An exposed β-strand poses a double chemical problem: its backbone amides and carbonyls need hydrogen-bond partners, while the nonpolar side chains around it need cover from water. The site considered here, on a GIY-YIG nuclease family protein from the Terrabacteria group, combines such a strand with nearby helices and loops. The binder is a nanobody, numbered sequentially along its chain. All structures and effects on binding are computed, not measured, and each verdict reflects how a structure prediction model scores the interface.

Target sequence: MDQDLHGLEATNKVDWVALAHGGGYLKVGIAQTLEWDGSDRTLGLLQAKWSTCLAFAAGGELRKLYPDHAALPWKIVLSCQSEPDERTKEFVRRAAETTRQEGGDFIIERQWEAG

Starting nanobody: QVQLQESGGGLVQAGGSLRLSCAASGSSFIIDDMGWYRQAPGKQRELVAHSRRDGSTKYADSVKGRFTISRDNAKNTVYLQMNSLKPEDTAVYYCNAILRARFVSGLIYWGQGTQVTVSS

Co-folded model of the target and the binder:
């Protein structure tokens, strides 16, 4: 069985895409299933992954895959199974500003407190 | 883009059976995973069963031995045979499909859901 790499190490791929449950926006997902260590390496991977997701969402590839929903907003979603460290939270805050300038948003989904 | 349509839900007495179907339609595609989730009022959506394209399956512990997932890859349809139904099985059942695309590891699609109600 072939399994594609995913998560922060797969910096050239979007991990998942889905329509949000209420139907109001498209989610472009980054999966982080490991603990956050706050290291420069991990933040560098997150930055590269975010950049890939931003290009995908803002550059038109997202709407090619979901043409019936092309008018919906999109958000890049960092799906975390553990709470991020403060360096990671600061990165997301700053990257979200850039993402909003491109017409989207960048948010953390707290899988550890699902809801 | 893919659309999923569930059918086969309804009201059934405890001990009875239902068969759910979910057909995928839309543009040309190959689906890696198909499966069923359910959500009871006030609860989070939970996995019931899923089937990979290679035929491997997984079931929630609460349904093992009672529910059987099967798949017709030529029709892009997944089935859930539900036997020995219990009132605790009452929920909205959602079909799920996961496709792979260039640059995306998982394109995730959900159906609108079908209600299953098991009376005591």
């Amino acid at each position: 069985m072939d399994q594609d790499l995913h998560g922060l190490e797969a910096t050239n791929k979007v991990d998942w895409v889905a329509l949000a449950h209420g139907g109001g926006y498209l989610k472009v997902g980054i999966a982080q299933t490991l603990e956050w260590d706050g290291s420069d390496r991990t933040l560098g991977l997150l930055q590269a992954k975010w950049s890939t997701c931003l290009a995908f969402a803002a550059g038109g590839e997202l709407r090619k895959l979901y043409p019936d929903h092309a008018a919906l907003p999109w958000k890049i979603v960092l799906s975390c199974q553990s709470e991020p460290d403060e360096r990671t939270k600061e990165f997301v805050r700053r990257a979200a500003e850039t993402t909003r300038q491109e017409g989207g948003d960048f948010i953390i989904e707290r899988q550890w407190e699902a809801g | 883009q893919v659309q999923l349509q569930e059918s086969g839900g309804g009201l059934v007495q405890a001990g009875g059976s239902l068969r759910l179907s979910c057909a995928a339609s839309g543009s040309s595609f190959i689906i890696d995973d198909m499966g069923w989730y359910r959500q009871a009022p006030g609860k989070q959506r939970e996995l019931v069963a899923h089937s990979r394209r290679d035929g491997s399956t997984k079931y929630a512990d609460s349904v093992k031995g009672r529910f059987t997932i099967s798949r017709d890859n030529a029709k892009n349809t997944v089935y859930l045979q539900m036997n020995s139904l219990k009132p605790e099985d009452t929920a909205v059942y959602y079909c799920n499909a996961i496709l792979r695309a260039r640059f995306v590891s998982g394109l995730i699609y959900w159906g609108q859901g079908t209600q299953v109600t098991v009376s005591s």

At the start, the binder's CDR3 runs along the target strand from Val14 to Ala18, with residues 103, 105, 106 and 108 making backbone hydrogen bonds to it. Binder Val104 lies against target Val14, Trp16, Val17 and Phe56, while binder Leu107 covers target Val17, Leu65 and Tyr66. From the framework, Gln1 reaches target Tyr66, Asp68 and His69, and Arg45 meets target His21. Each round changes the binder and compares it with the baseline, the best design so far.

Round 1 makes G106Q, which is predicted to stabilize the complex. Gln106 keeps glycine's backbone bonds to target Asp15 and Val17 and adds a side chain that rests on target Trp16. Binder Ile108 gives up its own Trp16 contact, and Gln1 its bond to target His69, but Ile108 and Tyr109 gain hydrogen bonds to target Tyr66 and the Leu65 backbone, respectively. Glutamine plausibly covers the indole while restraining a flexible backbone. This becomes the baseline.

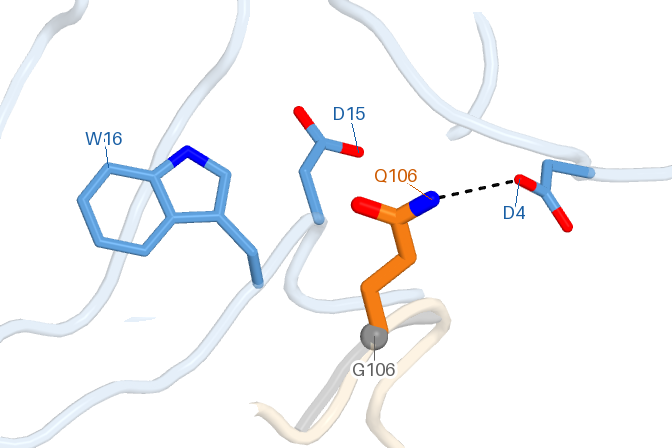
G106Q near target Asp4, Asp15 and Trp16, with the old side chain in gray, the new one in orange and target residues in blue. Throughout, dashed lines are the polar contacts of just the one model drawn; the description keeps to bonds found in a majority of the models.

Round 2 pairs F103P with I108V, and the result is far inferior by the score. The model cannot place this binder reliably. In the baseline, Phe103 bonds to the backbone of target Val14, and Ile108 to that of Val17. Proline lacks an amide hydrogen and could disrupt strand pairing, though the smaller valine may share the blame.

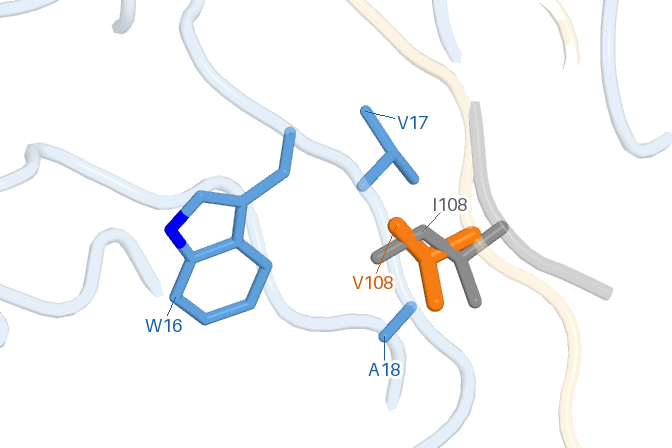
I108V beside target Trp16, Val17 and Ala18.

In round 3, R52Y and R100K together are superior by the score. Arg52 in CDR2 had a salt bridge to target Asp2, whereas Tyr52 has no lasting contact. In CDR3, Lys100 just grazes target Asp4, where arginine had no stable partner. These contacts do not explain the gain, and neither change can be credited alone. Both enter the baseline.

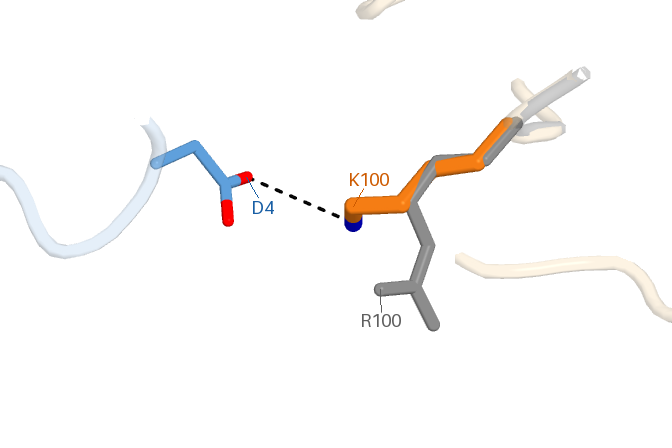
R100K with target Asp4.

Round 4 tries K100G, which is predicted to destabilize the complex. The faint contact with target Asp4 disappears, binder Ala101 leaves target Leu65, and binder Phe103 leaves target Glu61. New framework contacts with target Asp68, His69 and Ala114 evidently do not compensate. Glycine may loosen CDR3, so Lys100 stays.

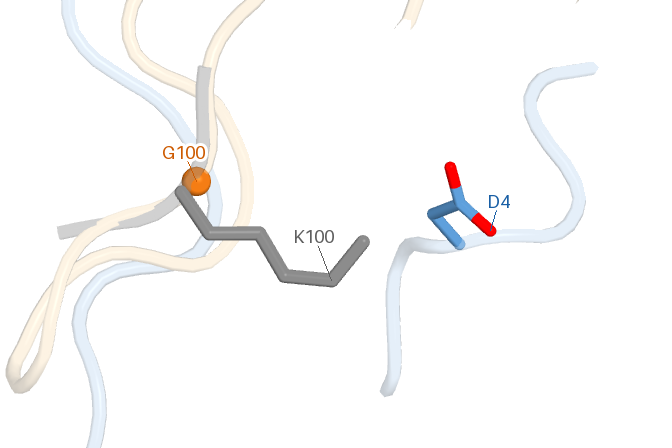
K100G with target Asp4.

With Q106W in round 5, the design is far inferior by the score. Trp106 retains the backbone bonds and the contact with target Trp16, and also reaches target His6. However, the pose shifts and binder Gln1 loses target Tyr66. The large ring probably cannot fit without displacing the binder, and the baseline keeps glutamine.

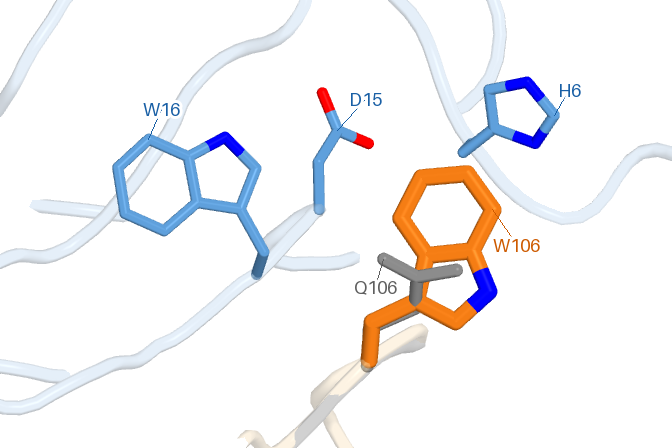
Q106W among target His6, Asp15 and Trp16.

Round 6 combines Q106K and Y109L, which are predicted to destabilize the complex strongly. Lys106 reproduces glutamine's contacts. Leu109 still touches target Tyr66 but has no hydroxyl to bond to the backbone of target Leu65, and binder Gln1 lets go of target Tyr66 and Asp68. The missing bond is one candidate cause and the added charge another. Neither change is kept.

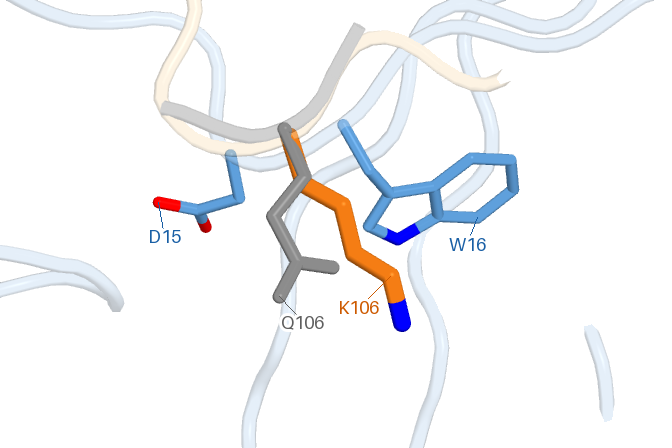
Q106K beside target Asp15 and Trp16.

The changes in round 7, A101D and V104E, prove far inferior by the score. No trustworthy pose emerges. Ala101 had leaned on target Leu65, and Val104 had sat among target Val14, Trp16, Val17 and Phe56. Burying carboxylates against nonpolar groups strips them of water with little in return, a likely reason for the loss, although the two changes cannot be separated.

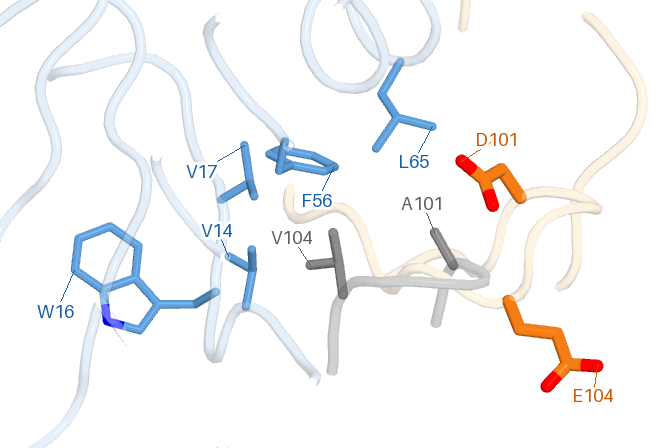
V104E and A101D, laid onto the baseline pose, with target Val14, Trp16, Val17, Phe56 and Leu65.

Round 8 introduces S105N and L107I, a pair predicted to stabilize the complex. Asn105 trades serine's hydrogen bond to the backbone of target Leu5 for one to target Lys13, while holding on to target Val14 and Asp15. Ile107 still covers target Val17 and Leu65 but no longer Tyr66, and the binder's Ala101 and Phe103 lose target Leu65 and Glu61, respectively. The new bond may help, as may isoleucine's preference for strand geometry. Both changes are carried forward.

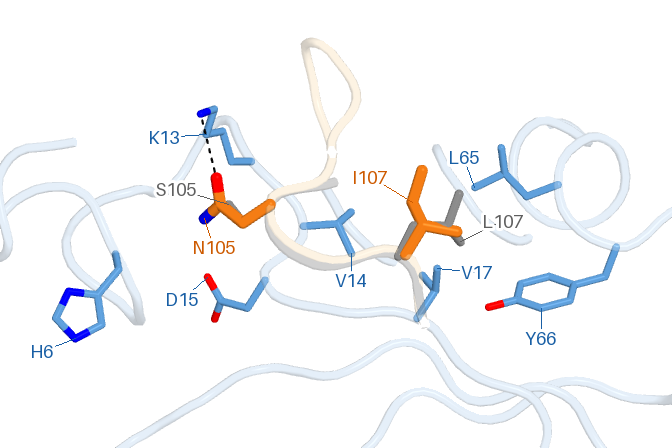
S105N and L107I with target His6, Lys13, Val14, Asp15, Val17, Leu65 and Tyr66.

Round 9 tests D33I, and the score is essentially unmoved. This CDR1 position makes no lasting target contact with either side chain, which probably explains why removing its charge matters so little. Asp33 remains.

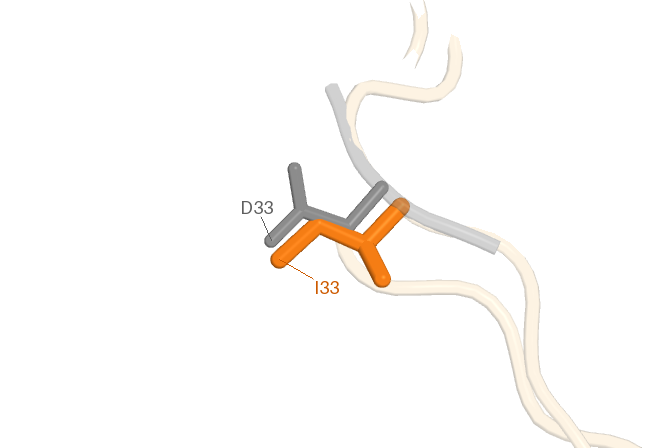
D33I, with no target residue close enough to be drawn.

In round 10, K100T with N105E is predicted to destabilize the complex markedly. Neither residue at 100 holds a steady contact. Glu105 forms a salt bridge with target Lys13, but the backbone bond to target Val14 and the contact with Asp15 vanish. The pose moves, and binder Gln1 loses target Asp68. An exposed ion pair seems poor payment for strand pairing, though Thr100 may also contribute. The baseline stands.

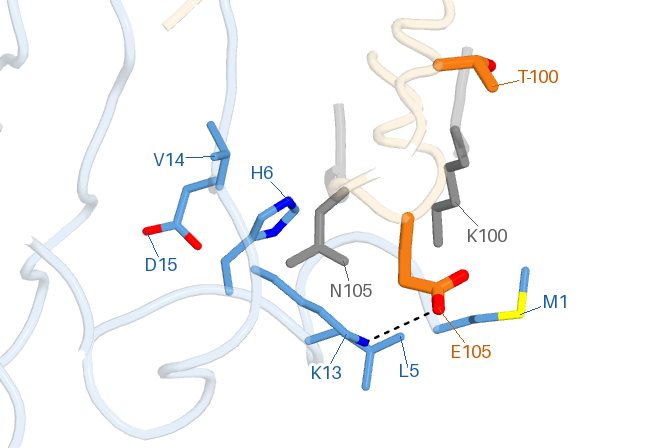
N105E and K100T with nearby target residues, including Lys13, Val14 and Asp15.

Round 11 joins I108V to Y109W and comes out far inferior by the score. Val108 preserves isoleucine's contacts with target Val17, Ala18 and Tyr66. Trp109 stays against target Tyr66 but loses the bond to the Leu65 backbone, while binder Trp110 gains one to target Ala114. The contacts cast more suspicion on position 109, without isolating it, and the pair is dropped.

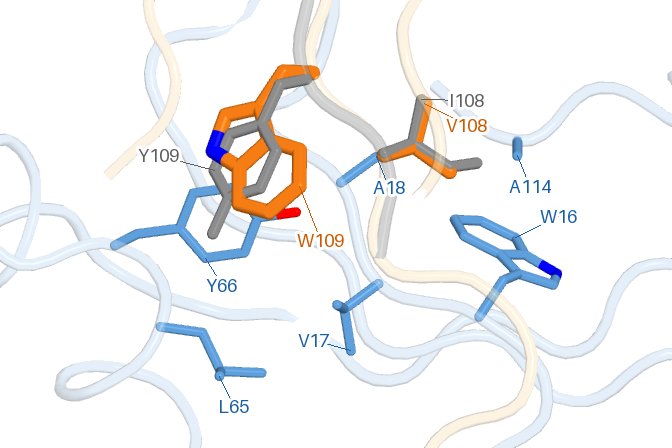
I108V and Y109W with target Trp16, Val17, Ala18, Leu65, Tyr66 and Ala114.

For round 12 the changes are K100M and Q106N, predicted to destabilize the complex severely. The model settles on no dependable arrangement. Asparagine, one methylene shorter than glutamine, might cover target Trp16 poorly. Yet glycine supported a pose at 106 and Lys100 has no steady contact, so lost contacts alone do not account for the result.

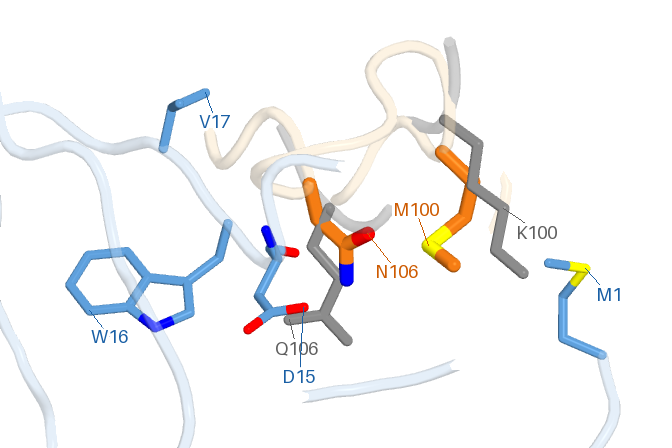
Q106N and K100M, laid onto the baseline pose, with target Met1, Asp15, Trp16 and Val17.

Round 13 makes F29S, which scores about level with the baseline. Neither phenylalanine nor serine at this CDR1 position engages the target consistently, so the ring appears to add little to the modelled interface. The change is not adopted.

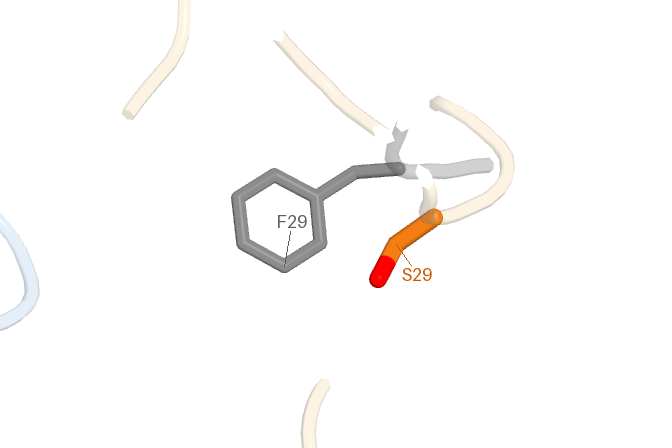
F29S, with no target residue near enough to be shown.

Q106R and Y109G, in round 14, are far inferior by the score. Arg106 keeps the backbone bonds and the contact with target Trp16. Gly109 gives up both the packing on target Tyr66 and the bond to Leu65. Binder Gln1 also loses target Asp68, and Arg45 its bond to target His21. Removing the tyrosine plausibly unsettles this flank, but arginine is not cleared, and both are discarded.

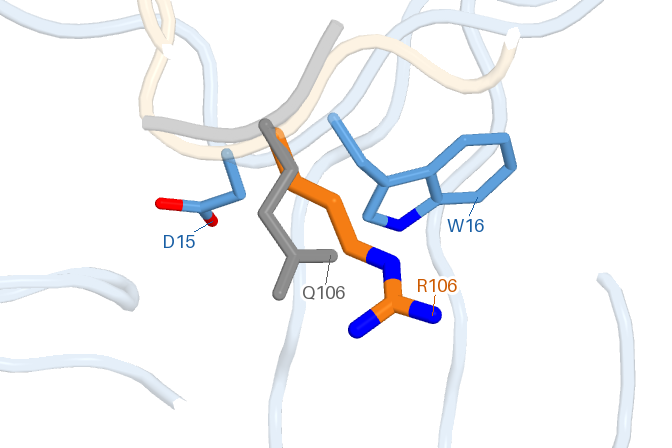
Q106R beside target Asp15 and Trp16.

Round 15 brings F103L and N105S, with no appreciable predicted effect on stability. Leu103 keeps the backbone bond to target Val14 and adds contact with target Phe56. Ser105 bonds to the backbone of target Leu5 in place of Lys13, with strand pairing intact. Either both positions tolerate these residues or the effects cancel. The baseline is unchanged.

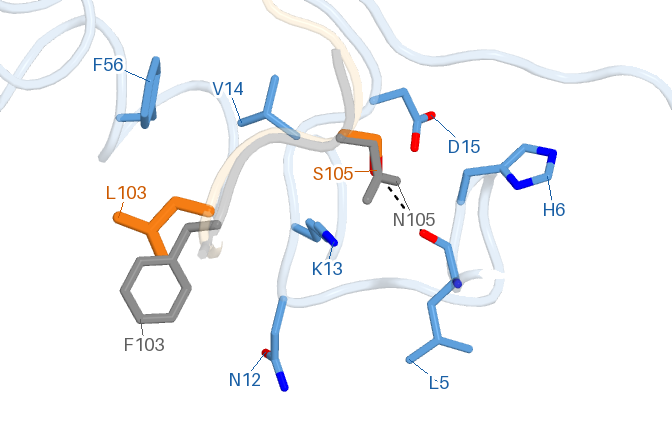
N105S and F103L with surrounding target residues, including Leu5, Lys13, Val14, Asp15 and Phe56.

In round 16, I108Y plus Y109W is predicted to destabilize the complex greatly. No reliable pose is found. Ile108 had fitted against target Ala18, where a tyrosine ring may be too bulky, and tryptophan lacks the hydroxyl that Tyr109 can offer target Leu65. Since Trp109 allowed a pose alongside Val108, crowding at 108 is a reasonable suspect.

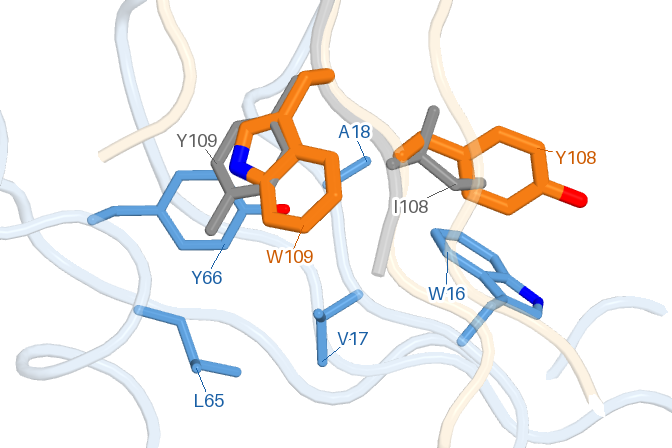
I108Y and Y109W, laid onto the baseline pose, with target Trp16, Val17, Ala18, Leu65 and Tyr66.

Round 17 couples N105P with Q106A, and the design ranks far inferior by the score. Its placement on the target is uncertain. The original residues paired with the backbone of target Val14, Asp15 and Val17. Proline could distort that stretch, and alanine offers little cover for target Trp16. Neither is retained.

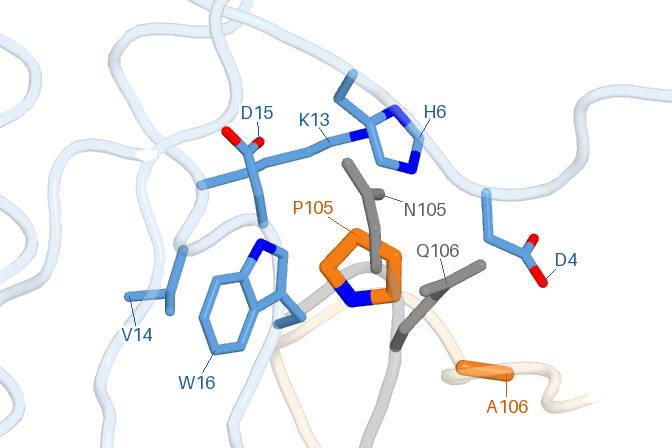
N105P and Q106A with nearby target residues, including Lys13, Val14, Asp15 and Trp16.

Round 18 applies N105W and Y109F, which are predicted to destabilize the complex sharply. The model again gives no credible pose. Tryptophan may crowd the space beside target Lys13 and Asp15 that asparagine occupied, while phenylalanine cannot make tyrosine's side-chain bond to target Leu65. Either could be responsible.

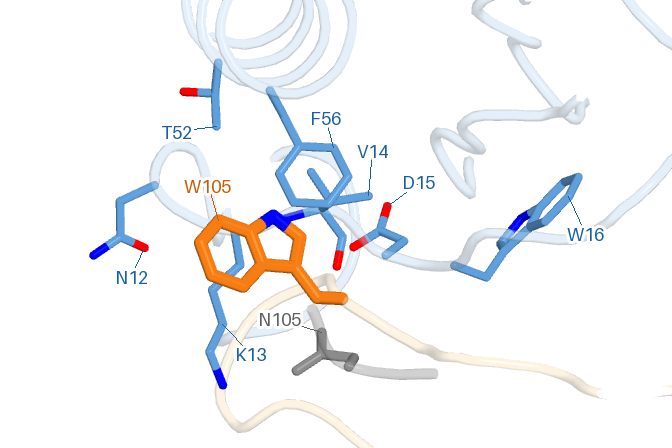
N105W, laid onto the baseline pose, with target residues including Lys13, Val14, Asp15, Trp16 and Phe56.

The best design is therefore the baseline set in round 8, carrying R52Y, R100K, S105N, G106Q and L107I. It is far superior to the start by the score, and its interface is modelled with confidence.

Final nanobody: QVQLQESGGGLVQAGGSLRLSCAASGSSFIIDDMGWYRQAPGKQRELVAHSYRDGSTKYADSVKGRFTISRDNAKNTVYLQMNSLKPEDTAVYYCNAILKARFVNQIIYWGQGTQVTVSS

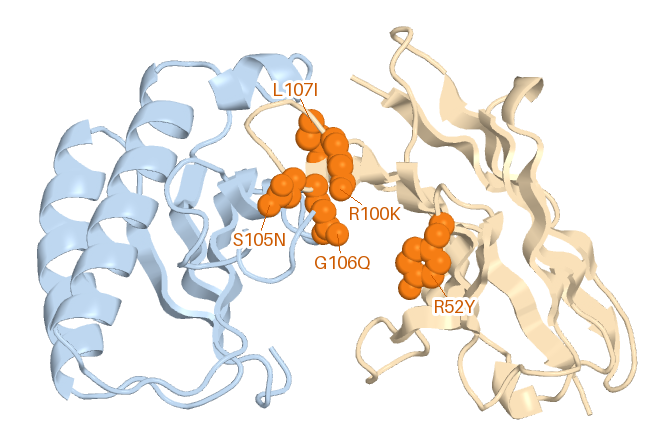
The whole final complex, with the target in pale blue, the binder in pale orange and the side chains that differ from the start as orange spheres.

For this target, the predictions favor a CDR3 whose residues 103 to 108 pair with the strand from target Val14 to Val17. On the binder, they favor nonpolar valine at 104 against target Val14, Val17 and Phe56, and isoleucine at 107 over target Val17 and Leu65. Position 105 suits a small, neutral hydrogen-bonding residue, asparagine or serine, and 103 accepts phenylalanine or leucine. Glutamine at 106, lying on target Trp16, is the one improvement shown in isolation. Isoleucine at 108 fits target Ala18, and tyrosine at 109 both packs on target Tyr66 and bonds to Leu65. Every design lacking that tyrosine scores far lower, although each carries a second change. Framework Gln1 and Arg45 hold the flanks at target Asp68 and His21, while CDR1 positions 29 and 33 appear to matter little.

The predictions argue directly against tryptophan at 106 and glycine at 100. On the weaker evidence of paired changes, they also disfavor proline in the pairing segment, acidic residues at 101, 104 and 105, large rings at 105 and 108, and the other replacements tried for Gln106.